# Refining a minibinder against an MmcQ/YjbR family DNA-binding protein

Target, an MmcQ/YjbR family DNA-binding protein: MKNRKEVIDYCMTFKDVYEDYPFHDENWTIMRCKDNKKIFACIFLRGDDIWVNIKASPEWIDFWRNAWSSVIPAYHMNKNHWNSLILNGVIPEQDIKRMIAESYDLVKPKGKQKSKRVTENR

Starting minibinder, 84 residues: QDPEEAFEELLTESVRKKLIKVIKKEAKERGVDDLSEFPVYFPTSYGSVVAMMNGDDLMVIPIDVAPEYLGEFLKEFVEILEKQ

Predicted starting complex, target first:
């Protein structure tokens, strides 16, 4: 997975998502959840490579950075919650897809009473 | 210092608060209730900075900046921030 279209096509497999171009700049494709309008992936060209910014949980953000040299603290977004994926062939396609899916799961609307249910289940 | 890294380091809590204040002011003036798709532009001689809310987070991007002018661009952006 190396180009914008491949990343968009994969993002569009998730439920209730859309692509947005809020900056009037064709370079910045923003993938959002319809229900809450939150961003789960930003797709942009930097140099010769497509970059994808994705959200990562506190438990996984450092794991991915240590697993692949092309996973770094995100540009343009909160580095405590987001990674940049450089799609230059270093990151296996399976792991690119996994990190995008994890970002979608973190960002998508949760079930009703999610905050109370998380507390009660502990 | 890498100019991209310098741009990212400008986004201190104080700078974030200034940018959020400007976004909210612009949204109020335009009657916009939902900030999630409301970018605000800060133009310079060398390109623009765009800022947009993403939940509680702030997304801040340099747009239309030629790589060779990134240093000059950052200096102008600092001046704009100092005026806020």
């Amino acid at each position: 997975m190396k180009n914008r279209k491949e990343v968009i096509d994969y993002c569009m497999t998730f439920k209730d998502v859309y692509e947005d171009y809020p900056f009037h700049d064709e370079n910045w494709t923003i993938m959002r959840c319809k229900d809450n309008k939150k961003i789960f992936a930003c797709i942009f060209l930097r140099g010769d490579d497509i970059w994808v910014n994705i959200k990562a949980s506190p438990e996984w953000i450092d794991f991915w950075r240590n697993a692949w040299s092309s996973v770094i603290p995100a540009y343009h977004m909160n580095k405590n919650h987001w990674n940049s994926l450089i799609l230059n062939g270093v990151i296996p396609e399976q792991d690119i897809k996994r990190m995008i899916a994890e970002s979608y799961d973190l960002v998508k609307p949760k079930g009703k009473q999610k905050s109370k249910r998380v507390t009660e289940n502990r | 210092q890498d100019p991209e890294e310098a741009f990212e380091e400008l986004l201190t809590e104080s700078v974030r608060k200034k940018l959020i204040k400007v976004i909210k002011k612009e949204a109020k003036e335009r009657g916009v209730d939902d900030l999630s798709e409301f970018p605000v532009y800060f133009p310079t001689s060398y390109g623009s900075v765009v800022a947009m809310m993403n939940g509680d987070d702030l997304m801040v991007i340099p747009i239309d900046v030629a790589p060779e002018y990134l240093g000059e661009f950052l200096k102008e952006f600092v001046e704009i921030l100092e005026k806020q």

The site on the target combines strand residues, including W28, R32 and K37, with loops that carry F23 and H76. The binder meets it with three strands, its first helix and a loop. All structures and binding effects here are model predictions, so experiments might show something different.

Each variant is built on the best design so far, called the current lead, and compared with it. Swapped residues always belong to the binder.

## Around the target's H76 loop

The first variant carries P62→E, replacing a proline in the binder's third strand that rests against target H76. It scores far below the starting design. The model cannot place this variant reliably, so its contacts are unknown. A charge may be poorly tolerated here, or the proline may help shape the backbone.

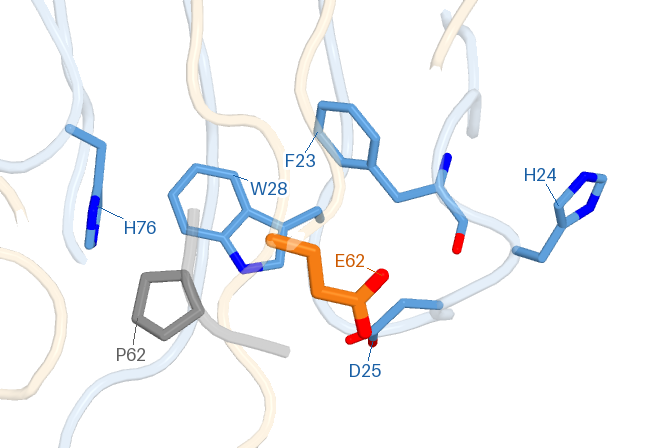
P62→E, overlaid on the earlier pose, with the old side chain gray, the new one orange and target residues, including F23, W28 and H76, blue. Dashes in these pictures mark polar contacts in a single prediction; the text goes by what most predictions agree on, which may be fewer bonds.

R16→F changes an arginine in the second helix that has no consistent partner on the target. The result is a predicted gain, and the variant becomes the current lead. The new ring lies against target M77 and N78, probably adding useful packing where the flexible, charged arginine offered little.

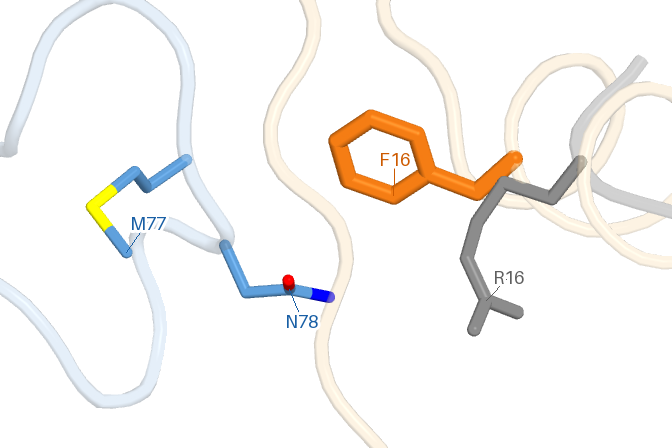
R16→F beside target M77 and N78.

## The strands facing target F23, W28 and W82

The next variant combines D56→E, D57→S and M59→L. Binder D56 has no stable contact, D57 touches target N78 and hydrogen-bonds to H81 and W82, and binder M59 lies among target F23, W28, I30, C42 and M77. The combination is inferior by the score and is dropped. Serine keeps only W82, leucine trades I30 and C42 for target H76, and glutamate merely grazes N78. The loss cannot be assigned to any one swap.

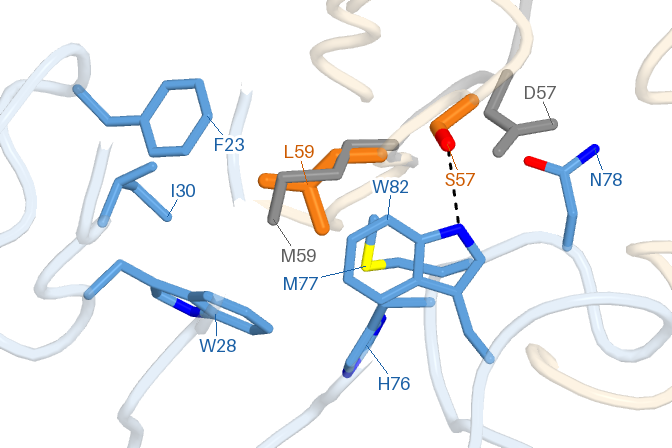
M59→L and D57→S near target F23, W28, M77 and W82.

V50→W enlarges a second-strand valine that sits against target F23. A large predicted loss follows. Tryptophan reaches both P22 and F23 of the target, but the binder's loop loses its salt bridges to target K37 and a hydrogen bond to R32. The extra bulk may disturb the neighboring fit.

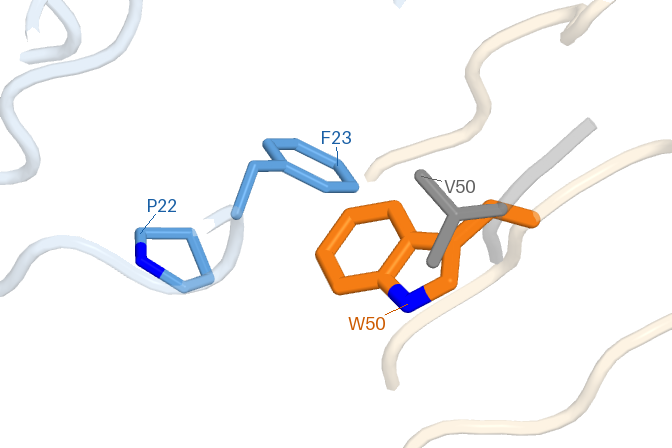
V50→W with target P22 and F23.

N54→S, M59→L and I61→L are tried together. Binder N54 hydrogen-bonds to the backbone of target I39, M59 fills the pocket described above, and I61 touches target F23, W28 and H76. This variant scores above the current lead, and all three swaps carry forward. Binder S54 and L61 keep their predecessors' partners, L59 again exchanges target I30 and C42 for H76, and binder D57 gains a salt bridge to target K55. The strands may sit more favorably, though no single swap can take the credit.

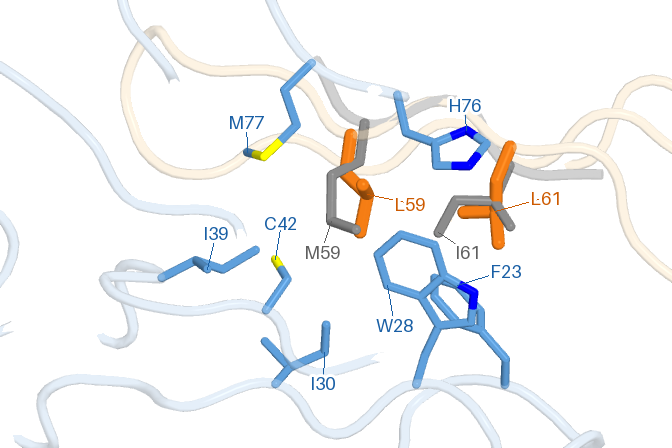
M59→L and I61→L among target F23, W28, H76 and M77.

Another variant joins Y41→N, D57→E and L58→Q. Binder Y41 brushes target P22 and F23, D57 engages target K55 and W82, and L58 skims target H76, M77 and N78. It is far inferior by the score. The binder shifts, its E57 pairs with target K38 instead, and its L59 leaves target F23 and W28. Losing that hydrophobic packing is a plausible cause, whichever swaps trigger it.

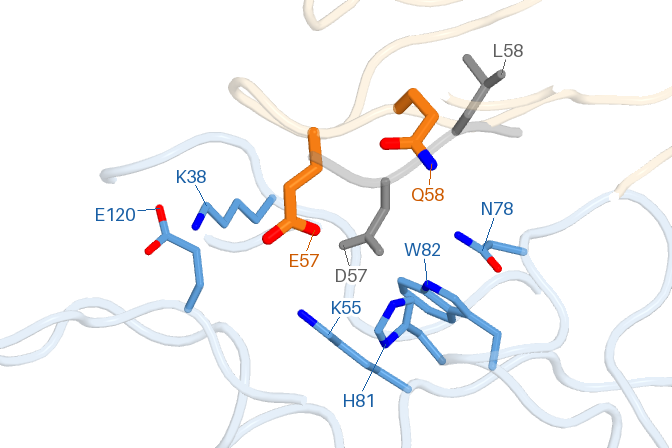
D57→E and L58→Q near target K38, K55, N78 and W82.

I63→E replaces a third-strand isoleucine in light contact with target F23 and D25. The score is essentially unchanged, so isoleucine stays. Glutamate hydrogen-bonds to target H24, a benefit perhaps canceled by the cost of drawing a charge out of water.

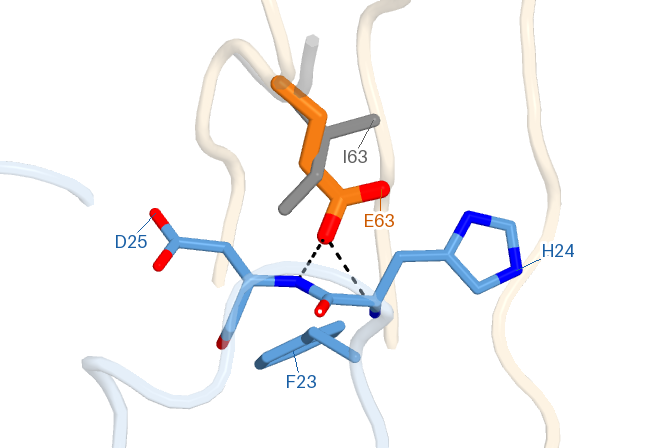
I63→E beside target F23, H24 and D25.

L58→F puts a ring in place of the third-strand leucine that skims target H76, M77 and N78. The swap is expected to reduce affinity sharply. Phenylalanine makes the same faint contacts, so they do not explain the result. Packing within the binder may be responsible.

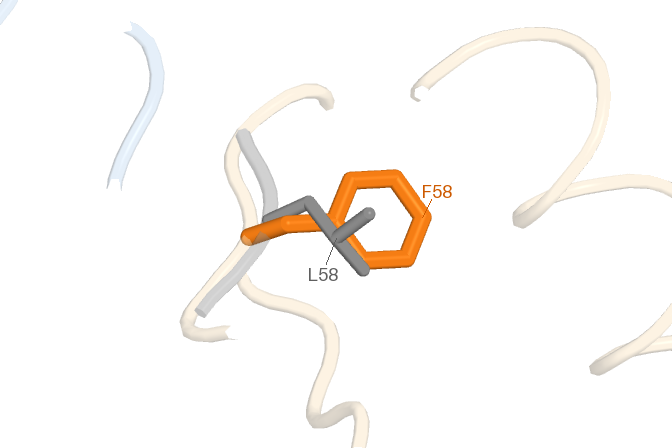
L58→F, with no target residue near enough to be drawn.

## The polar flanks and the patch between them

E37→Q removes the charge from a loop residue that hydrogen-bonds to target Y18, pairs with target K37 and lies near the like-charged target D20. The variant scores level with the current lead and is not adopted. Glutamine retains only packing against K37, so lost attraction may offset relieved repulsion.

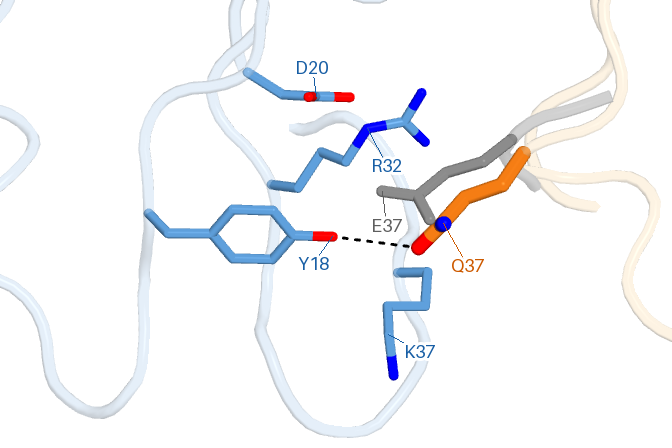
E37→Q with target Y18, D20, R32 and K37.

V50→N places an amide where valine meets target F23. The variant falls far below the current lead in score. Asparagine still touches the ring, but is presumably a poor partner for a nonpolar surface. Together with the tryptophan result, this suggests that the position needs to be both compact and hydrophobic.

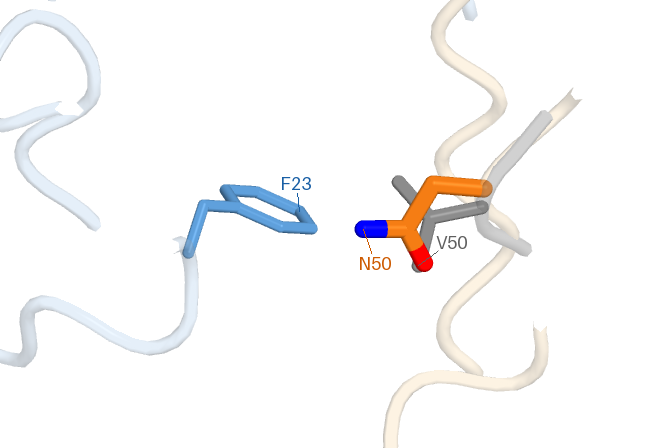
V50→N beside target F23.

E8→R reverses a charge in the first helix, where glutamate lies against target Y75, hydrogen-bonds to H76 and forms a salt bridge with K79. The predicted loss is large. Arginine keeps Y75 and bonds to the backbone of target P73 and A74, which apparently cannot replace the links to H76 and K79.

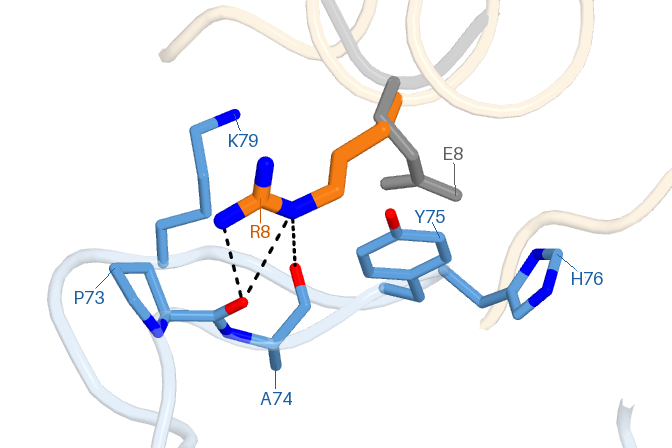
E8→R near target P73, A74, Y75, H76 and K79.

D57→A trims the third-strand aspartate that pairs with target K55 and hydrogen-bonds to W82. By the score, this variant is inferior. Alanine still touches W82 but makes neither polar interaction, suggesting that the carboxylate matters. The earlier variants with serine or glutamate here also lack the K55 bridge, although both carry other swaps.

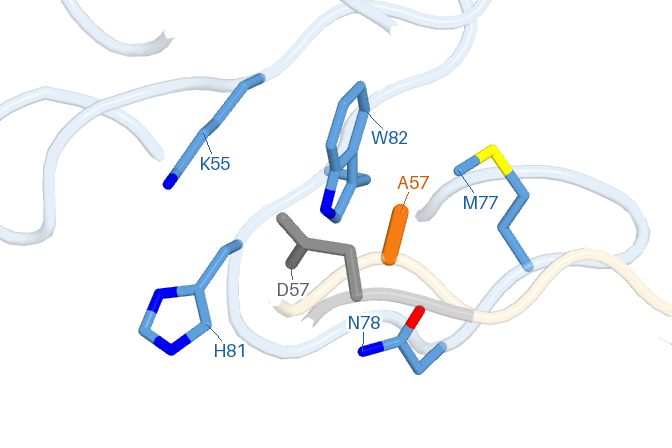
D57→A with target K55, H81 and W82.

## Around target R32, K38 and the W28 pocket

S36→N alters a loop serine that touches target K37 and hydrogen-bonds through its backbone to target R32. The swap is expected to enhance affinity, and this variant becomes the current lead. Asparagine preserves both contacts and adds a hydrogen bond to the backbone of the target's own N36, probably thanks to its longer reach.

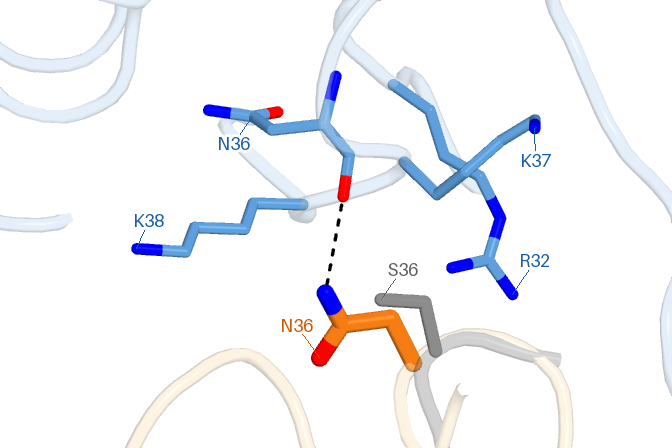
Binder S36→N near target R32, N36, K37 and K38.

E5→D, M52→D and I63→E come as a set. Binder E5 grazes target Y75, M52 lies against target P22, F23 and R32, and I63 now touches target D25. The variant scores far below the current lead. No dependable binding arrangement emerges, leaving no contacts with which to separate the effects.

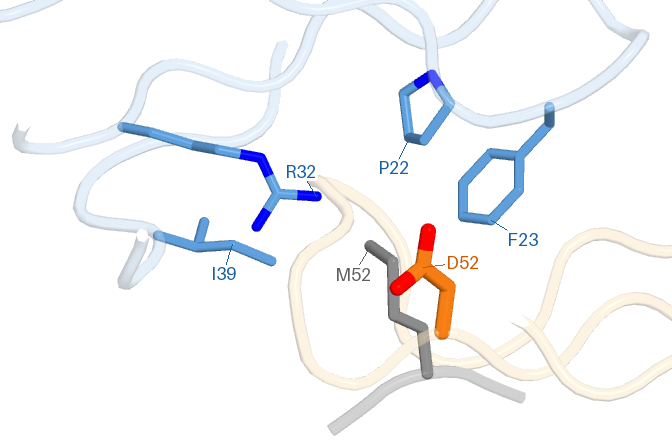
M52→D, overlaid on the earlier pose, near target P22, F23, R32 and I39.

M52→D alone isolates the second-strand methionine and its packing with target P22, F23 and R32. It too gives a large predicted loss. Aspartate still touches F23 and forms a salt bridge with R32, but loses P22 and sits near the negative target D20. The new ion pair seems unable to repay the repulsion and lost nonpolar contact. This swap could account for much of the preceding loss.

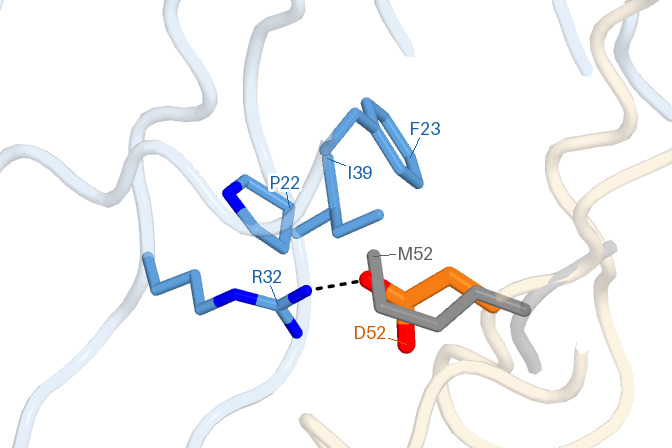
M52→D with target P22, F23, R32 and I39.

G55→D adds a side chain to a loop glycine that just reaches target K38. Predicted affinity hardly moves, and glycine is retained. Aspartate forms a salt bridge with K38, which may be worth little if water competes for both charges.

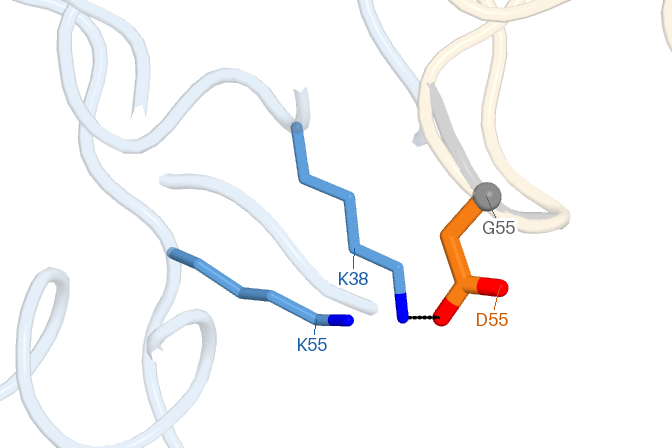
G55→D beside target K38 and K55.

L59→M restores methionine where leucine contacts target F23, W28, H76 and M77. The two score about the same, so leucine remains. Methionine regains target I30 and C42 while giving up H76. The pocket appears to accept either, suggesting that the earlier results involving M59→L owe more to the accompanying swaps.

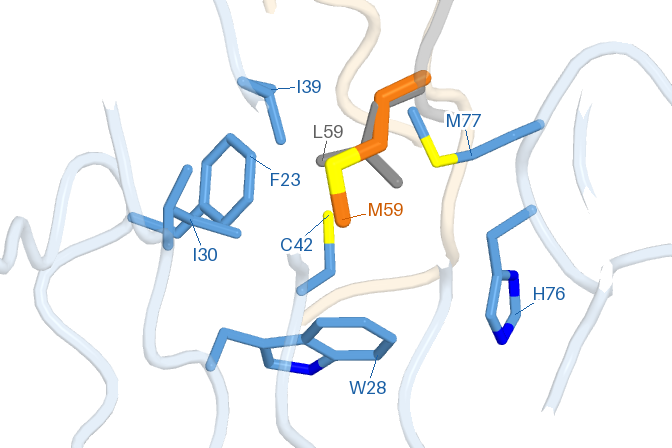
L59→M among target F23, W28, I30, C42, H76 and M77.

## The whole interface

The best design carries R16→F, S36→N, N54→S, M59→L and I61→L. It scores far above the start, and its interface is predicted with confidence.

Final sequence: QDPEEAFEELLTESVFKKLIKVIKKEAKERGVDDLNEFPVYFPTSYGSVVAMMSGDDLLVLPIDVAPEYLGEFLKEFVEILEKQ

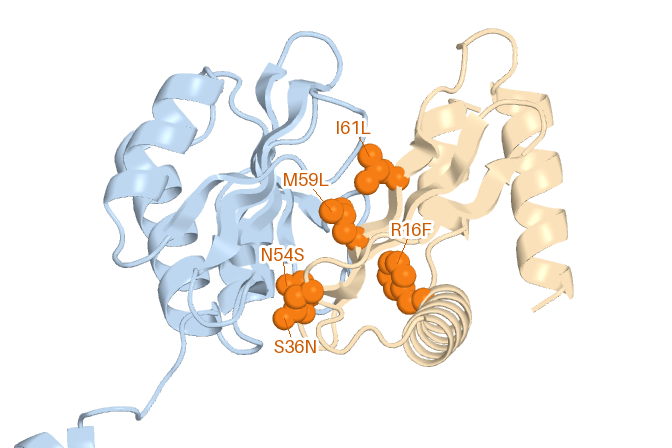
The final complex, with the target pale blue, the binder pale orange and side chains that differ from the start as orange spheres.

The predictions favor a hydrophobic center against target F23 and W28. On the binder, this means a compact valine at 50, methionine at 52, leucine or methionine at 59 and an aliphatic residue at 61. Binder F16 extends the packing to target M77 and N78, while binder L58 and P62 are best retained.

Around this center, the predictions favor well-placed polar groups: binder E8 for target H76 and K79, binder D57 for target K55 and W82, and binder N36 for the target's backbone. Adding a negative charge at binder position 55 or 63, or removing one at 37, makes little computed difference. The changes to avoid on the binder are an acid at 52 or 62, a positive charge at 8, a bulky ring at 50 or 58, a polar group at 50 and loss of the aspartate at 57.